Researcher: The target is a WGR domain-containing protein from Anaerostipes hadrus: MLIMLKEEDRVINTQCISEIFIRYDNKKCEYDLICTLNQAVSGCNQKVLGRFESQEDAAAILENIVNQYGRGQRIYKMGKK

The starting binder is an antibody Fv, with heavy (HC) and light (LC) chains each numbered sequentially: VH: QVQLVQSGAEVKKPGSSVKVSCKASGGTSKSNVISWVRQAPGQGLEWMGWINKSYGYDNYAQKFQGRVIITADESSNTAYMELNSLKSEDTAVYYCAKFVTKLEKKKGKEKEKLKLIWGQGTMVTVSS VL: DIVLTQTPLSLPVSLGDQASISCRSSQSVVAFNVIIYRHWYLQKPGQSPKLLIYKNSNLASGVPDRFSGSGSGTDFTLKISRVEAEDLGVYFCSQSLGLFSNTFGAGTKLELK

The two are predicted to dock like this:
């Protein structure tokens, strides 16, 4: 599945992702949805898929990504409408 | 403080549709997600789907895919669940639910805790 | 699909007893190493369900600390250290990848002897 990132004009292939999780950023007071890449890109193996004001919003999007992947969806678009 | 008020009970014939409303009032919540759950008489709970209003994402249980439409009207702060092609097995109480974050004080620290707010439930009866 | 099995289905108690309810699932993780969480609800007759515990062990706001959730992998337990009259009703375990439950157990009725 290809994940399209709204803010970076970037696409991530889920075949390159080992895990997806939520992390709270104390500085920005936000919940970040993060993926771990199988190989580092420019010395970083983690990518922010999205930033959310609430734990519930981040969790709902994580669940939606996994569900669409399981249903064989080819493209998942990240971002607000 | 947040309250969810649902539309009233409905009696429907097989093959028809029902649209249940869920209006949020009485405060603010950081969460943009409303979830819908039903309960047949004397049975357990069954998740139907949710909508995220700000991100434009929805998610439906596979059982209801193609029969359920969950929408939201931000101007009225109201979510809707429409269930089509009703069968007698769809006789249930339908609930909407939303998370709110509460700060609970402990000695030395404040901790965020979640509370799930439910609507009062809407009885939908499907009979011939 | 994922099945949740609650045991027991009925739990007769006296007030002041300790109570324990088990919840077992067929899976503990899904794609991308995402963990399947367990949640616990109490429903009294004629009422909406009330969330007690979310994400395995977190007490929901306003829930007394006599309730606790524990477990790992596929096996989870709700404990009540001392049952009070207000604790009587039907307990549901549930699971999700996030916070909104996608699957519910059949329920356990906590009732007086």
């Amino acid at each position: 599945m290809l994940i399209m990132l709204k803010e970076e004009d970037r696409v991530i292939n889920t075949q390159c992702i080992s895990e997806i999780f939520i992390r709270y950023d104390n500085k920005k007071c936000e919940y970040d949805l993060i993926c771990t890449l199988n190989q580092a890109v420019s010395g970083c193996n983690q990518k922010v898929l999205g930033r959310f004001e609430s734990q519930e919003d981040a969790a709902a999007i994580l669940e939606n990504i996994v569900n669409q992947y399981g249903r064989g969806q080819r493209i998942y678009k990240m971002g607000k409408k | 403080q947040v309250q969810l008020v649902q539309s009233g009970a409905e009696v429907k014939k097989p093959g028809s549709s029902v649209k249940v409303s869920c209006k949020a009032s009485g405060g603010t919540s950081k969460s943009n997600v409303i979830s819908w759950v039903r309960q047949a008489p004397g049975q357990g709970l069954e998740w139907m789907g949710w909508i995220n209003k700000s991100y434009g994402y929805d998610n439906y249980a596979q059982k209801f895919q193609g029969r359920v439409i969950i929408t939201a009207d931000e101007s009225s702060n109201t979510a809707y669940m429409e269930l089509n092609s009703l069968k007698s097995e769809d006789t249930a109480v339908y609930y909407c639910a939303k998370f709110v974050t509460k700060l609970e004080k402990k000695k030395g620290k404040e901790k965020e805790k979640l509370k799930l707010i439910w609507g009062q439930g809407t009885m939908v009866t499907v009979s011939s | 699909d994922i099945v949740l099995t609650q045991t027991p289905l009925s739990l007769p108690v006296s007030l002041g007893d300790q109570a324990s309810i088990s919840c077992r699932s067929s899976q503990s993780v899904v794609a991308f190493n995402v963990i399947i969480y367990r949640h616990w609800y109490l429903q009294k007759p004629g009422q909406s369900p009330k969330l007690l515990i979310y994400k395995n062990s977190n007490l929901a706001s306003g829930v007394p600390d006599r309730f606790s959730g524990s477990g790992s992998g596929t096996d989870f337990t709700l404990k009540i250290s001392r049952v009070e009259a207000e604790d009587l009703g039907v307990y549901f375990c549930s699971q999700s990848l996030g916070l909104f439950s996608n699957t519910f157990g059949a329920g356990t009725k906590l009732e007086l002897k």

Where do they meet?

Modeller: Mainly along the target's helical stretch from Gln55 to Arg71, and around Phe52 and Tyr76 to Lys80. Binder residues carry HC or LC; the rest are the target's. All structures and outcomes here come from computational prediction, with nothing measured in an assay.

Researcher: Take LC phenylalanine 32 to isoleucine and LC leucine 99 to methionine. The phenylalanine touches Thr14, Ile17, Glu19, Ile20 and Tyr69, the leucine Gln55 and Glu56. Is this mutant predicted to strengthen or weaken binding?

Modeller: Predicted to weaken it. LC Ile32 has no lasting contact, and LC Met99 instead hydrogen-bonds to Glu63 through its backbone. Lost packing at either position could be responsible.

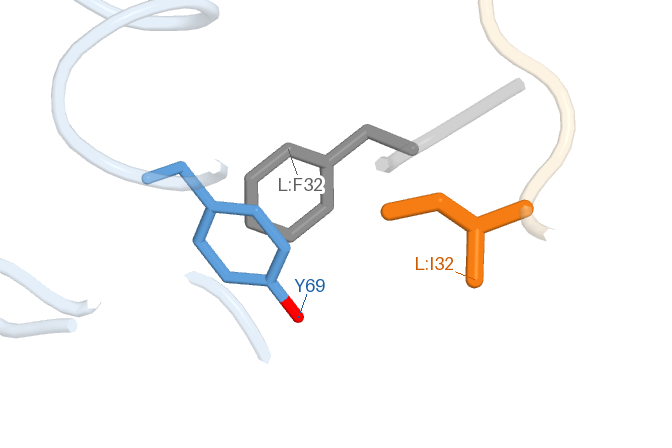
LC phenylalanine 32 to isoleucine near Tyr69, old binder overlaid on the new pose, with the old side chain gray, the new orange and target residues blue. Each close-up shows one of several predicted models, with close polar atoms joined by dashes; a bond that most other predictions lack is treated as absent in the text.

Researcher: HC Tyr57 rests against Ile61 and Tyr76 and hydrogen-bonds to Lys77's backbone. How would binding shift with HC tyrosine 57 to aspartate?

Modeller: It would probably not shift. Aspartate still touches Ile61 and bonds to Asn64 and Tyr76, perhaps compensating for the missing ring.

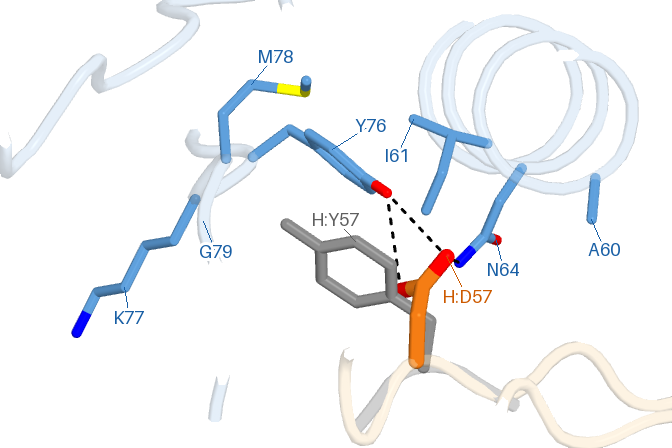
HC tyrosine 57 to aspartate, with Ile61, Asn64 and Tyr76.

Researcher: HC Ser54 grazes Lys80 and Lys81, while LC Asn102 hydrogen-bonds to Glu63. Gain, loss or no change from HC serine 54 to histidine with LC asparagine 102 to threonine?

Modeller: No change is predicted. Histidine only brushes Lys80, and threonine drops the Glu63 bond, suggesting that bond is dispensable.

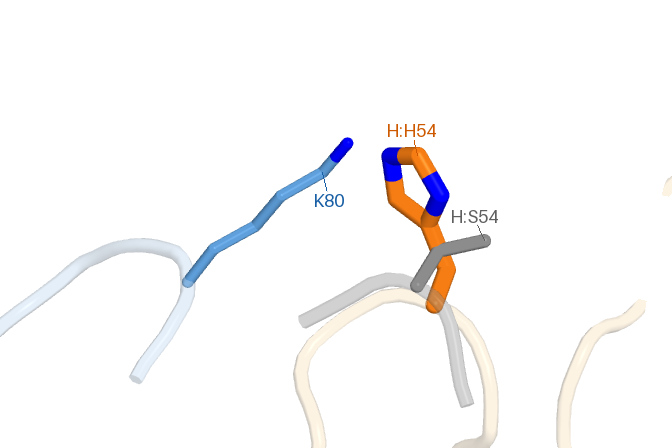
HC serine 54 to histidine, with Lys80.

Researcher: Consider HC tyrosine 57 to lysine, HC phenylalanine 99 to tyrosine and LC leucine 99 to histidine. The first sits by Ile61 and Tyr76, the others against Glu56. Is predicted binding stronger or weaker?

Modeller: Neither; predicted binding stays about the same. Lysine loses Tyr76, tyrosine retains Glu56, and histidine adds a hydrogen bond there. These may offset each other.

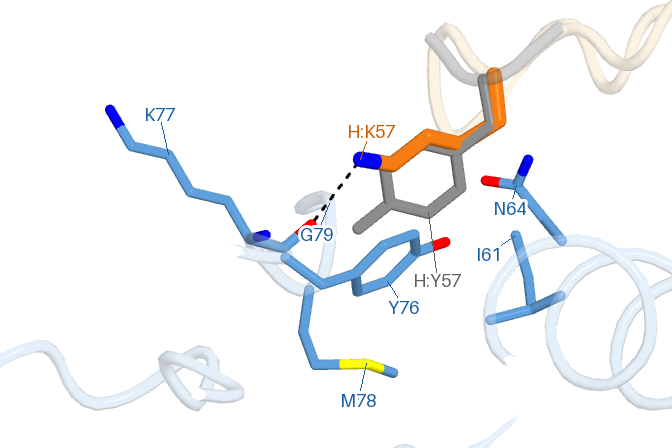
HC tyrosine 57 to lysine, with Ile61, Tyr76 and Lys77.

Researcher: LC Val34, in CDR-L1, lies against Leu62. How would binding respond to LC valine 34 to leucine?

Modeller: It would likely weaken. Leucine meets Val66 instead, and HC Ser31 and HC Phe99 lose their packing against Glu56. This site may need valine's particular shape.

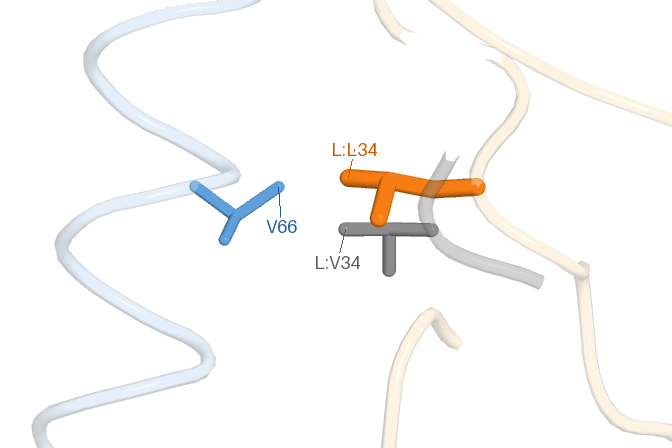
LC valine 34 to leucine near Val66, old binder overlaid on the new pose.

Researcher: Gain, loss or no change from HC valine 33 to threonine, HC tyrosine 55 to leucine and LC phenylalanine 32 to valine? HC Val33 skims the helix, HC Tyr55 contacts Phe52, Ile61, Gly79 and Lys80, and LC Phe32 covers the Ile20 patch.

Modeller: A predicted loss. Threonine bonds to Asp57, but leucine keeps only Phe52 and LC Val32 disengages. Reduced aromatic packing is a plausible cause, though no mutation is isolated.

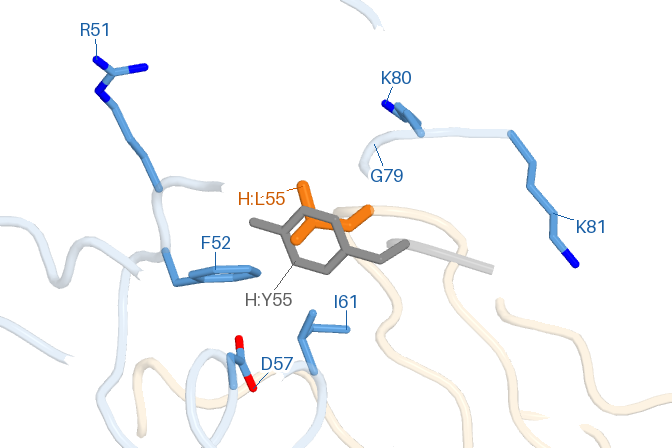
HC tyrosine 55 to leucine, with Phe52, Ile61, Gly79 and Lys80.

Researcher: HC Asn59 hardly reaches Glu63, Asn67 and Arg71. Is HC asparagine 59 to threonine predicted to strengthen or weaken binding?

Modeller: Neither; the prediction stays about level. Threonine hydrogen-bonds to Asn64, perhaps balancing bonds lost elsewhere to Glu63 and Tyr31.

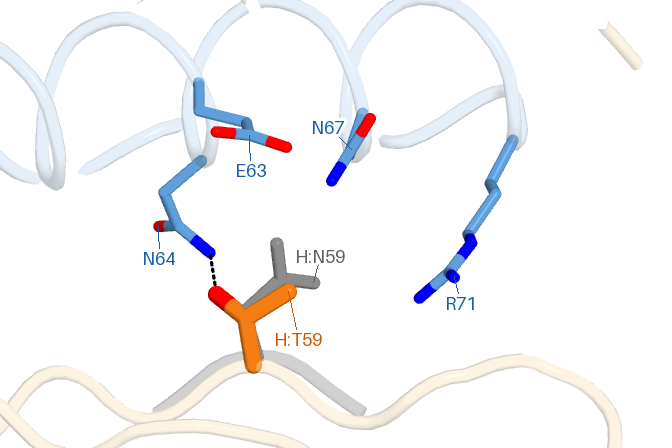
HC asparagine 59 to threonine, with Glu63, Asn64, Asn67 and Arg71.

Researcher: How would binding shift with LC leucine 99 to histidine alone, where CDR-L3 meets Gln55 and Glu56?

Modeller: It would probably hold steady. Histidine keeps both contacts and hydrogen-bonds to Glu56. Such a bond may only repay the cost of displacing water.

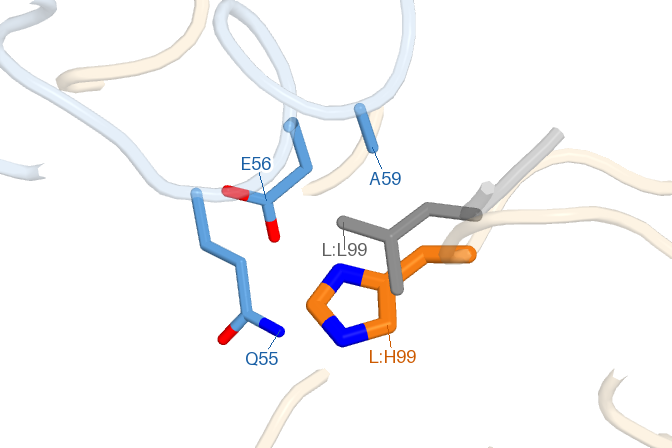
LC leucine 99 to histidine, with Gln55, Glu56 and Ala59.

Researcher: Gain, loss or no change from HC asparagine 59 to tyrosine, LC phenylalanine 32 to histidine and LC leucine 97 to asparagine? The originals respectively graze the helix, cover the Ile20 patch, and touch Glu63 and Val66.

Modeller: No change is expected. Tyrosine lies along Asn64, Asn67 and Gln68 and bonds to Arg71, histidine leaves the patch, and asparagine retains only Val66. Gains and losses may cancel.

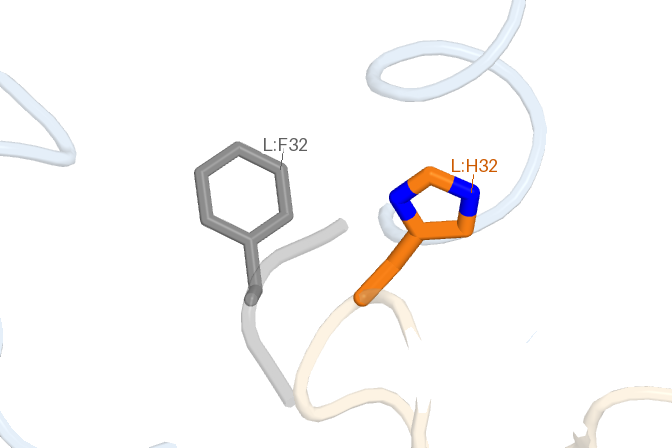
LC phenylalanine 32 to histidine, old binder overlaid on the new pose.

Researcher: HC Asn52 brushes Asp57 and Ile61, and HC Glu110 has no stable contact. Is HC asparagine 52 to tyrosine with HC glutamate 110 to lysine predicted to strengthen or weaken binding?

Modeller: Predicted to strengthen it, so both enter the baseline. Tyrosine presses against Asp57 and Ile61 and hydrogen-bonds to Asp57, plausibly filling a gap. Lysine makes no lasting contact, but its charge could suit this acidic site.

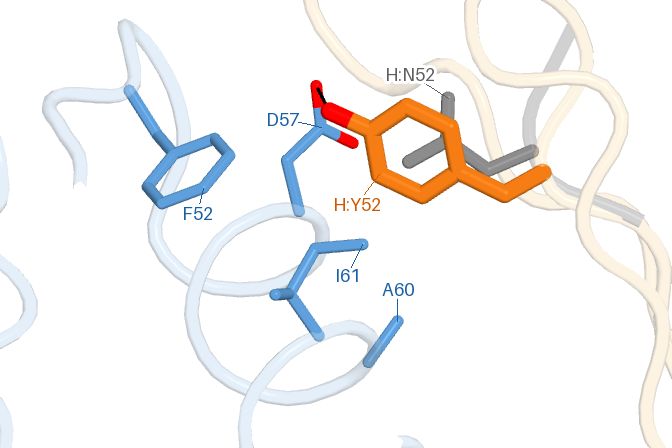
HC asparagine 52 to tyrosine, with Phe52, Asp57 and Ile61.

Researcher: How would binding shift with HC tyrosine 55 to tryptophan, LC phenylalanine 32 to leucine and LC glycine 98 to leucine? The tyrosine touches Phe52, Ile61, Gly79 and Lys81, the phenylalanine covers the Ile20 patch, and the glycine's backbone bonds to Glu63.

Modeller: It would probably strengthen, and this mutant becomes the baseline. Tryptophan adds Met78 and Lys80, while LC Leu98 keeps the backbone bond and settles against Ala59, Leu62 and Glu63. The added nonpolar surface may outweigh LC Leu32 leaving its patch.

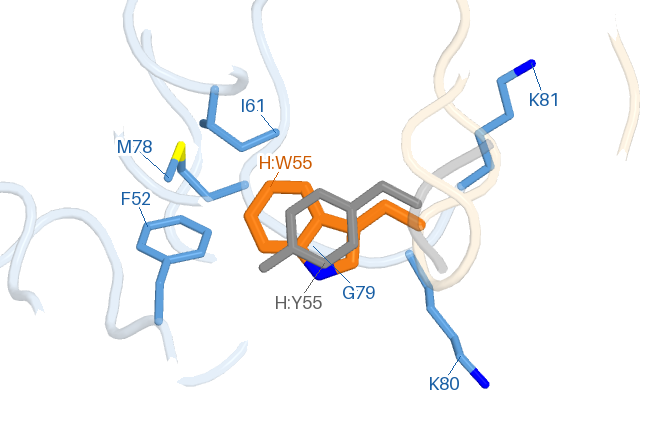
HC tyrosine 55 to tryptophan, with Phe52, Ile61 and Met78 to Lys81.

Researcher: HC Asn32 bonds to Asp57 through backbone and side chain, and LC Leu97 touches Glu63 and Val66. Gain, loss or no change from HC asparagine 32 to proline with LC leucine 97 to glutamine?

Modeller: A large predicted loss. Proline, which cannot donate hydrogen bonds, loses both, and glutamine keeps only Val66. The missing Asp57 bonds seem the likelier cause, though the mutations come together.

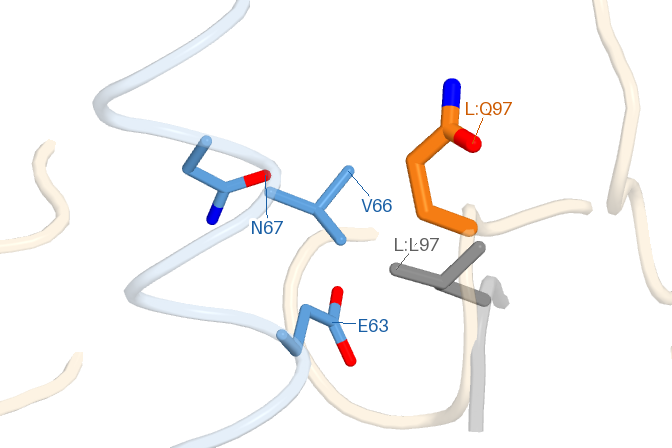
LC leucine 97 to glutamine, with Glu63, Val66 and Asn67.

Researcher: HC Glu112, in CDR-H3, bonds to Tyr31 and Gln55, while LC Leu99 contacts Glu56 and Glu63. Is HC glutamate 112 to leucine with LC leucine 99 to lysine predicted to strengthen or weaken binding?

Modeller: Predicted to weaken it. Both replacements make only glancing contact. Leucine's side chain cannot hydrogen-bond, and lysine forms no salt bridge despite the nearby acids; either could contribute.

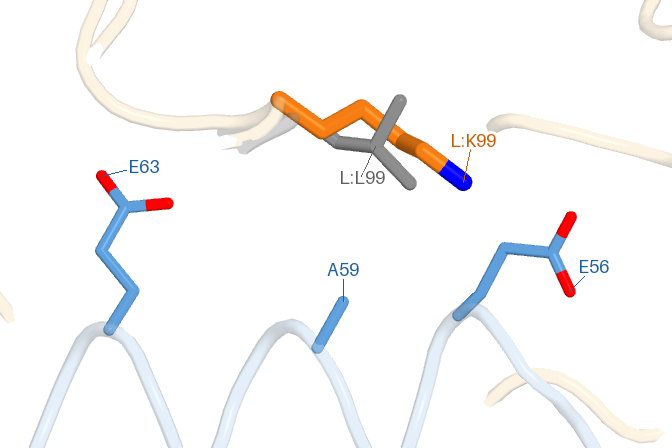
LC leucine 99 to lysine, with Glu56, Ala59 and Glu63.

Researcher: How would binding shift on reverting HC tyrosine 52 to asparagine and HC tryptophan 55 to tyrosine? Both rings currently lean on Phe52 and Ile61.

Modeller: It would likely weaken greatly. Asparagine scarcely reaches Asp57, and HC Tyr55 keeps Phe52 but leaves Ile61, Met78 and Gly79. The baseline's pair appears to anchor CDR-H2, though their separate shares are unknown.

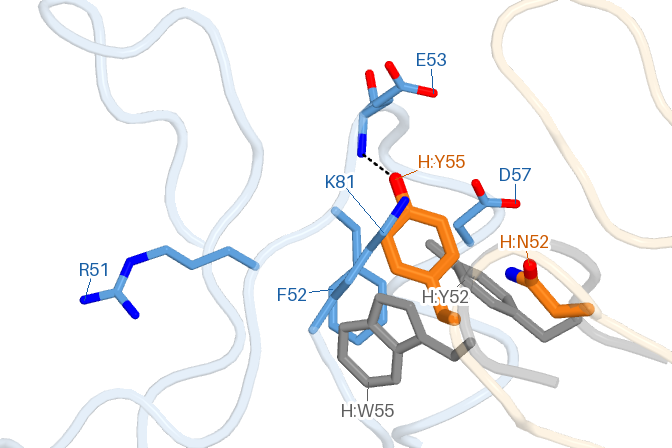
HC tryptophan 55 to tyrosine and HC tyrosine 52 to asparagine near Phe52, Glu53 and Asp57, old binder overlaid on the new pose.

Researcher: LC Val34 now has no persistent target contact. Gain, loss or no change from LC valine 34 to glycine?

Modeller: A predicted loss. Glycine makes none either, so direct contacts don't explain it. Since leucine also fares worse, valine may support the loop's shape.

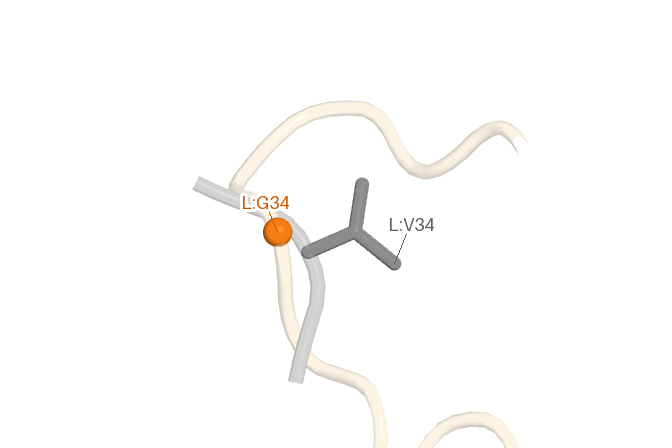
LC valine 34 to glycine.

Researcher: Take HC tyrosine 57 to histidine, HC asparagine 59 to alanine and LC phenylalanine 100 to isoleucine. The tyrosine lies against Tyr76 and Lys81, the asparagine skims the helix, and the phenylalanine covers Glu56, Ala59, Ala60 and Glu63. Stronger or weaker predicted binding?

Modeller: Neither; it is predicted to stay similar. Histidine bonds to Tyr76 and Gly79's backbone, alanine grazes Asn64, and isoleucine loses only Ala59. Enough contact apparently survives.

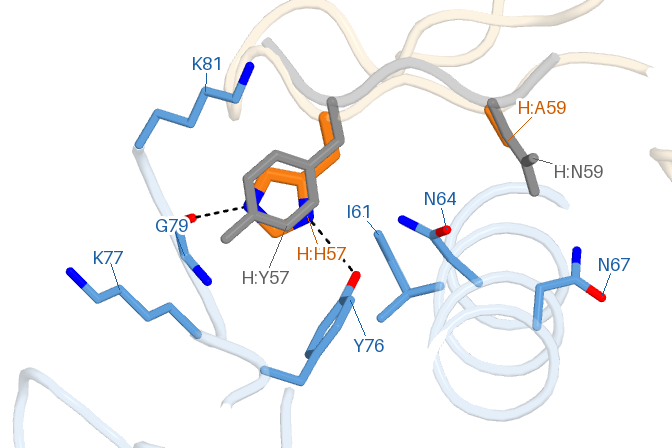
HC tyrosine 57 to histidine and HC asparagine 59 to alanine, with Asn64, Tyr76 and Gly79.

Researcher: HC Ser54 lightly touches Lys80. How would binding shift with HC serine 54 to threonine?

Modeller: It would probably strengthen, and the mutation joins the baseline. Threonine also just brushes Lys80. Elsewhere HC Asn32 gains a bond to Glu53, while HC Ser31 and HC Tyr52 lose theirs to Asp57, so the contacts offer no clear explanation.

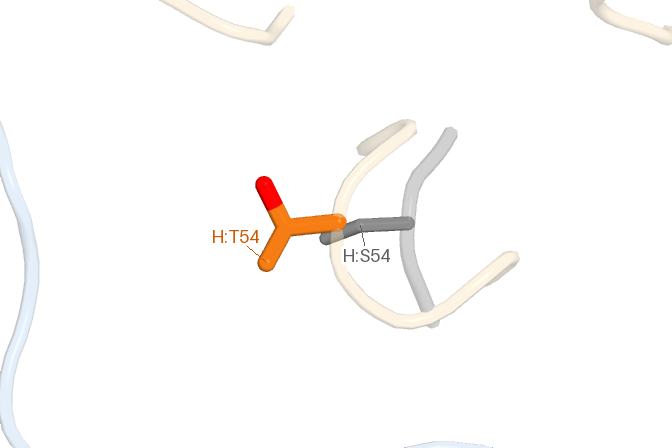
HC serine 54 to threonine.

Researcher: Which design is best overall?

Modeller: This one, predicted to bind far better than the start, with a confidently modelled interface: VH: QVQLVQSGAEVKKPGSSVKVSCKASGGTSKSNVISWVRQAPGQGLEWMGWIYKTWGYDNYAQKFQGRVIITADESSNTAYMELNSLKSEDTAVYYCAKFVTKLEKKKGKKKEKLKLIWGQGTMVTVSS VL: DIVLTQTPLSLPVSLGDQASISCRSSQSVVALNVIIYRHWYLQKPGQSPKLLIYKNSNLASGVPDRFSGSGSGTDFTLKISRVEAEDLGVYFCSQSLLLFSNTFGAGTKLELK

It carries HC Tyr52, HC Thr54, HC Trp55, HC Lys110, LC Leu32 and LC Leu98.

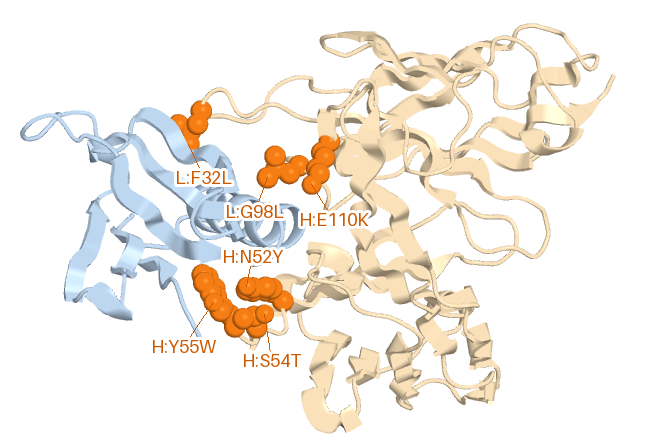
The final complex, target pale blue and binder pale orange, with side chains that differ from the start as orange spheres.

Researcher: What does this target want from a binder?

Modeller: The predictions favor large aromatics at HC 52 and HC 55 over Phe52 and Ile61, with threonine at HC 54. Along the helix, they favor a hydrogen-bond donor at HC 32 for Asp57, and nonpolar side chains at LC 97 to 100, with that loop's backbone bonding to Glu63. Glutamate at HC 112 supplies a partner for Tyr31. Several of these preferences rest on combined mutations.

HC 57 and HC 59 tolerate varied side chains, LC 99 accepts histidine, and the Ile20 patch can apparently be given up when packing improves elsewhere. Extra hydrogen bonds alone promise little. The predictions argue against leucine or glycine at LC 34, shrinking the aromatic pair, HC Pro32 with LC Gln97, and HC Leu112 with LC Lys99.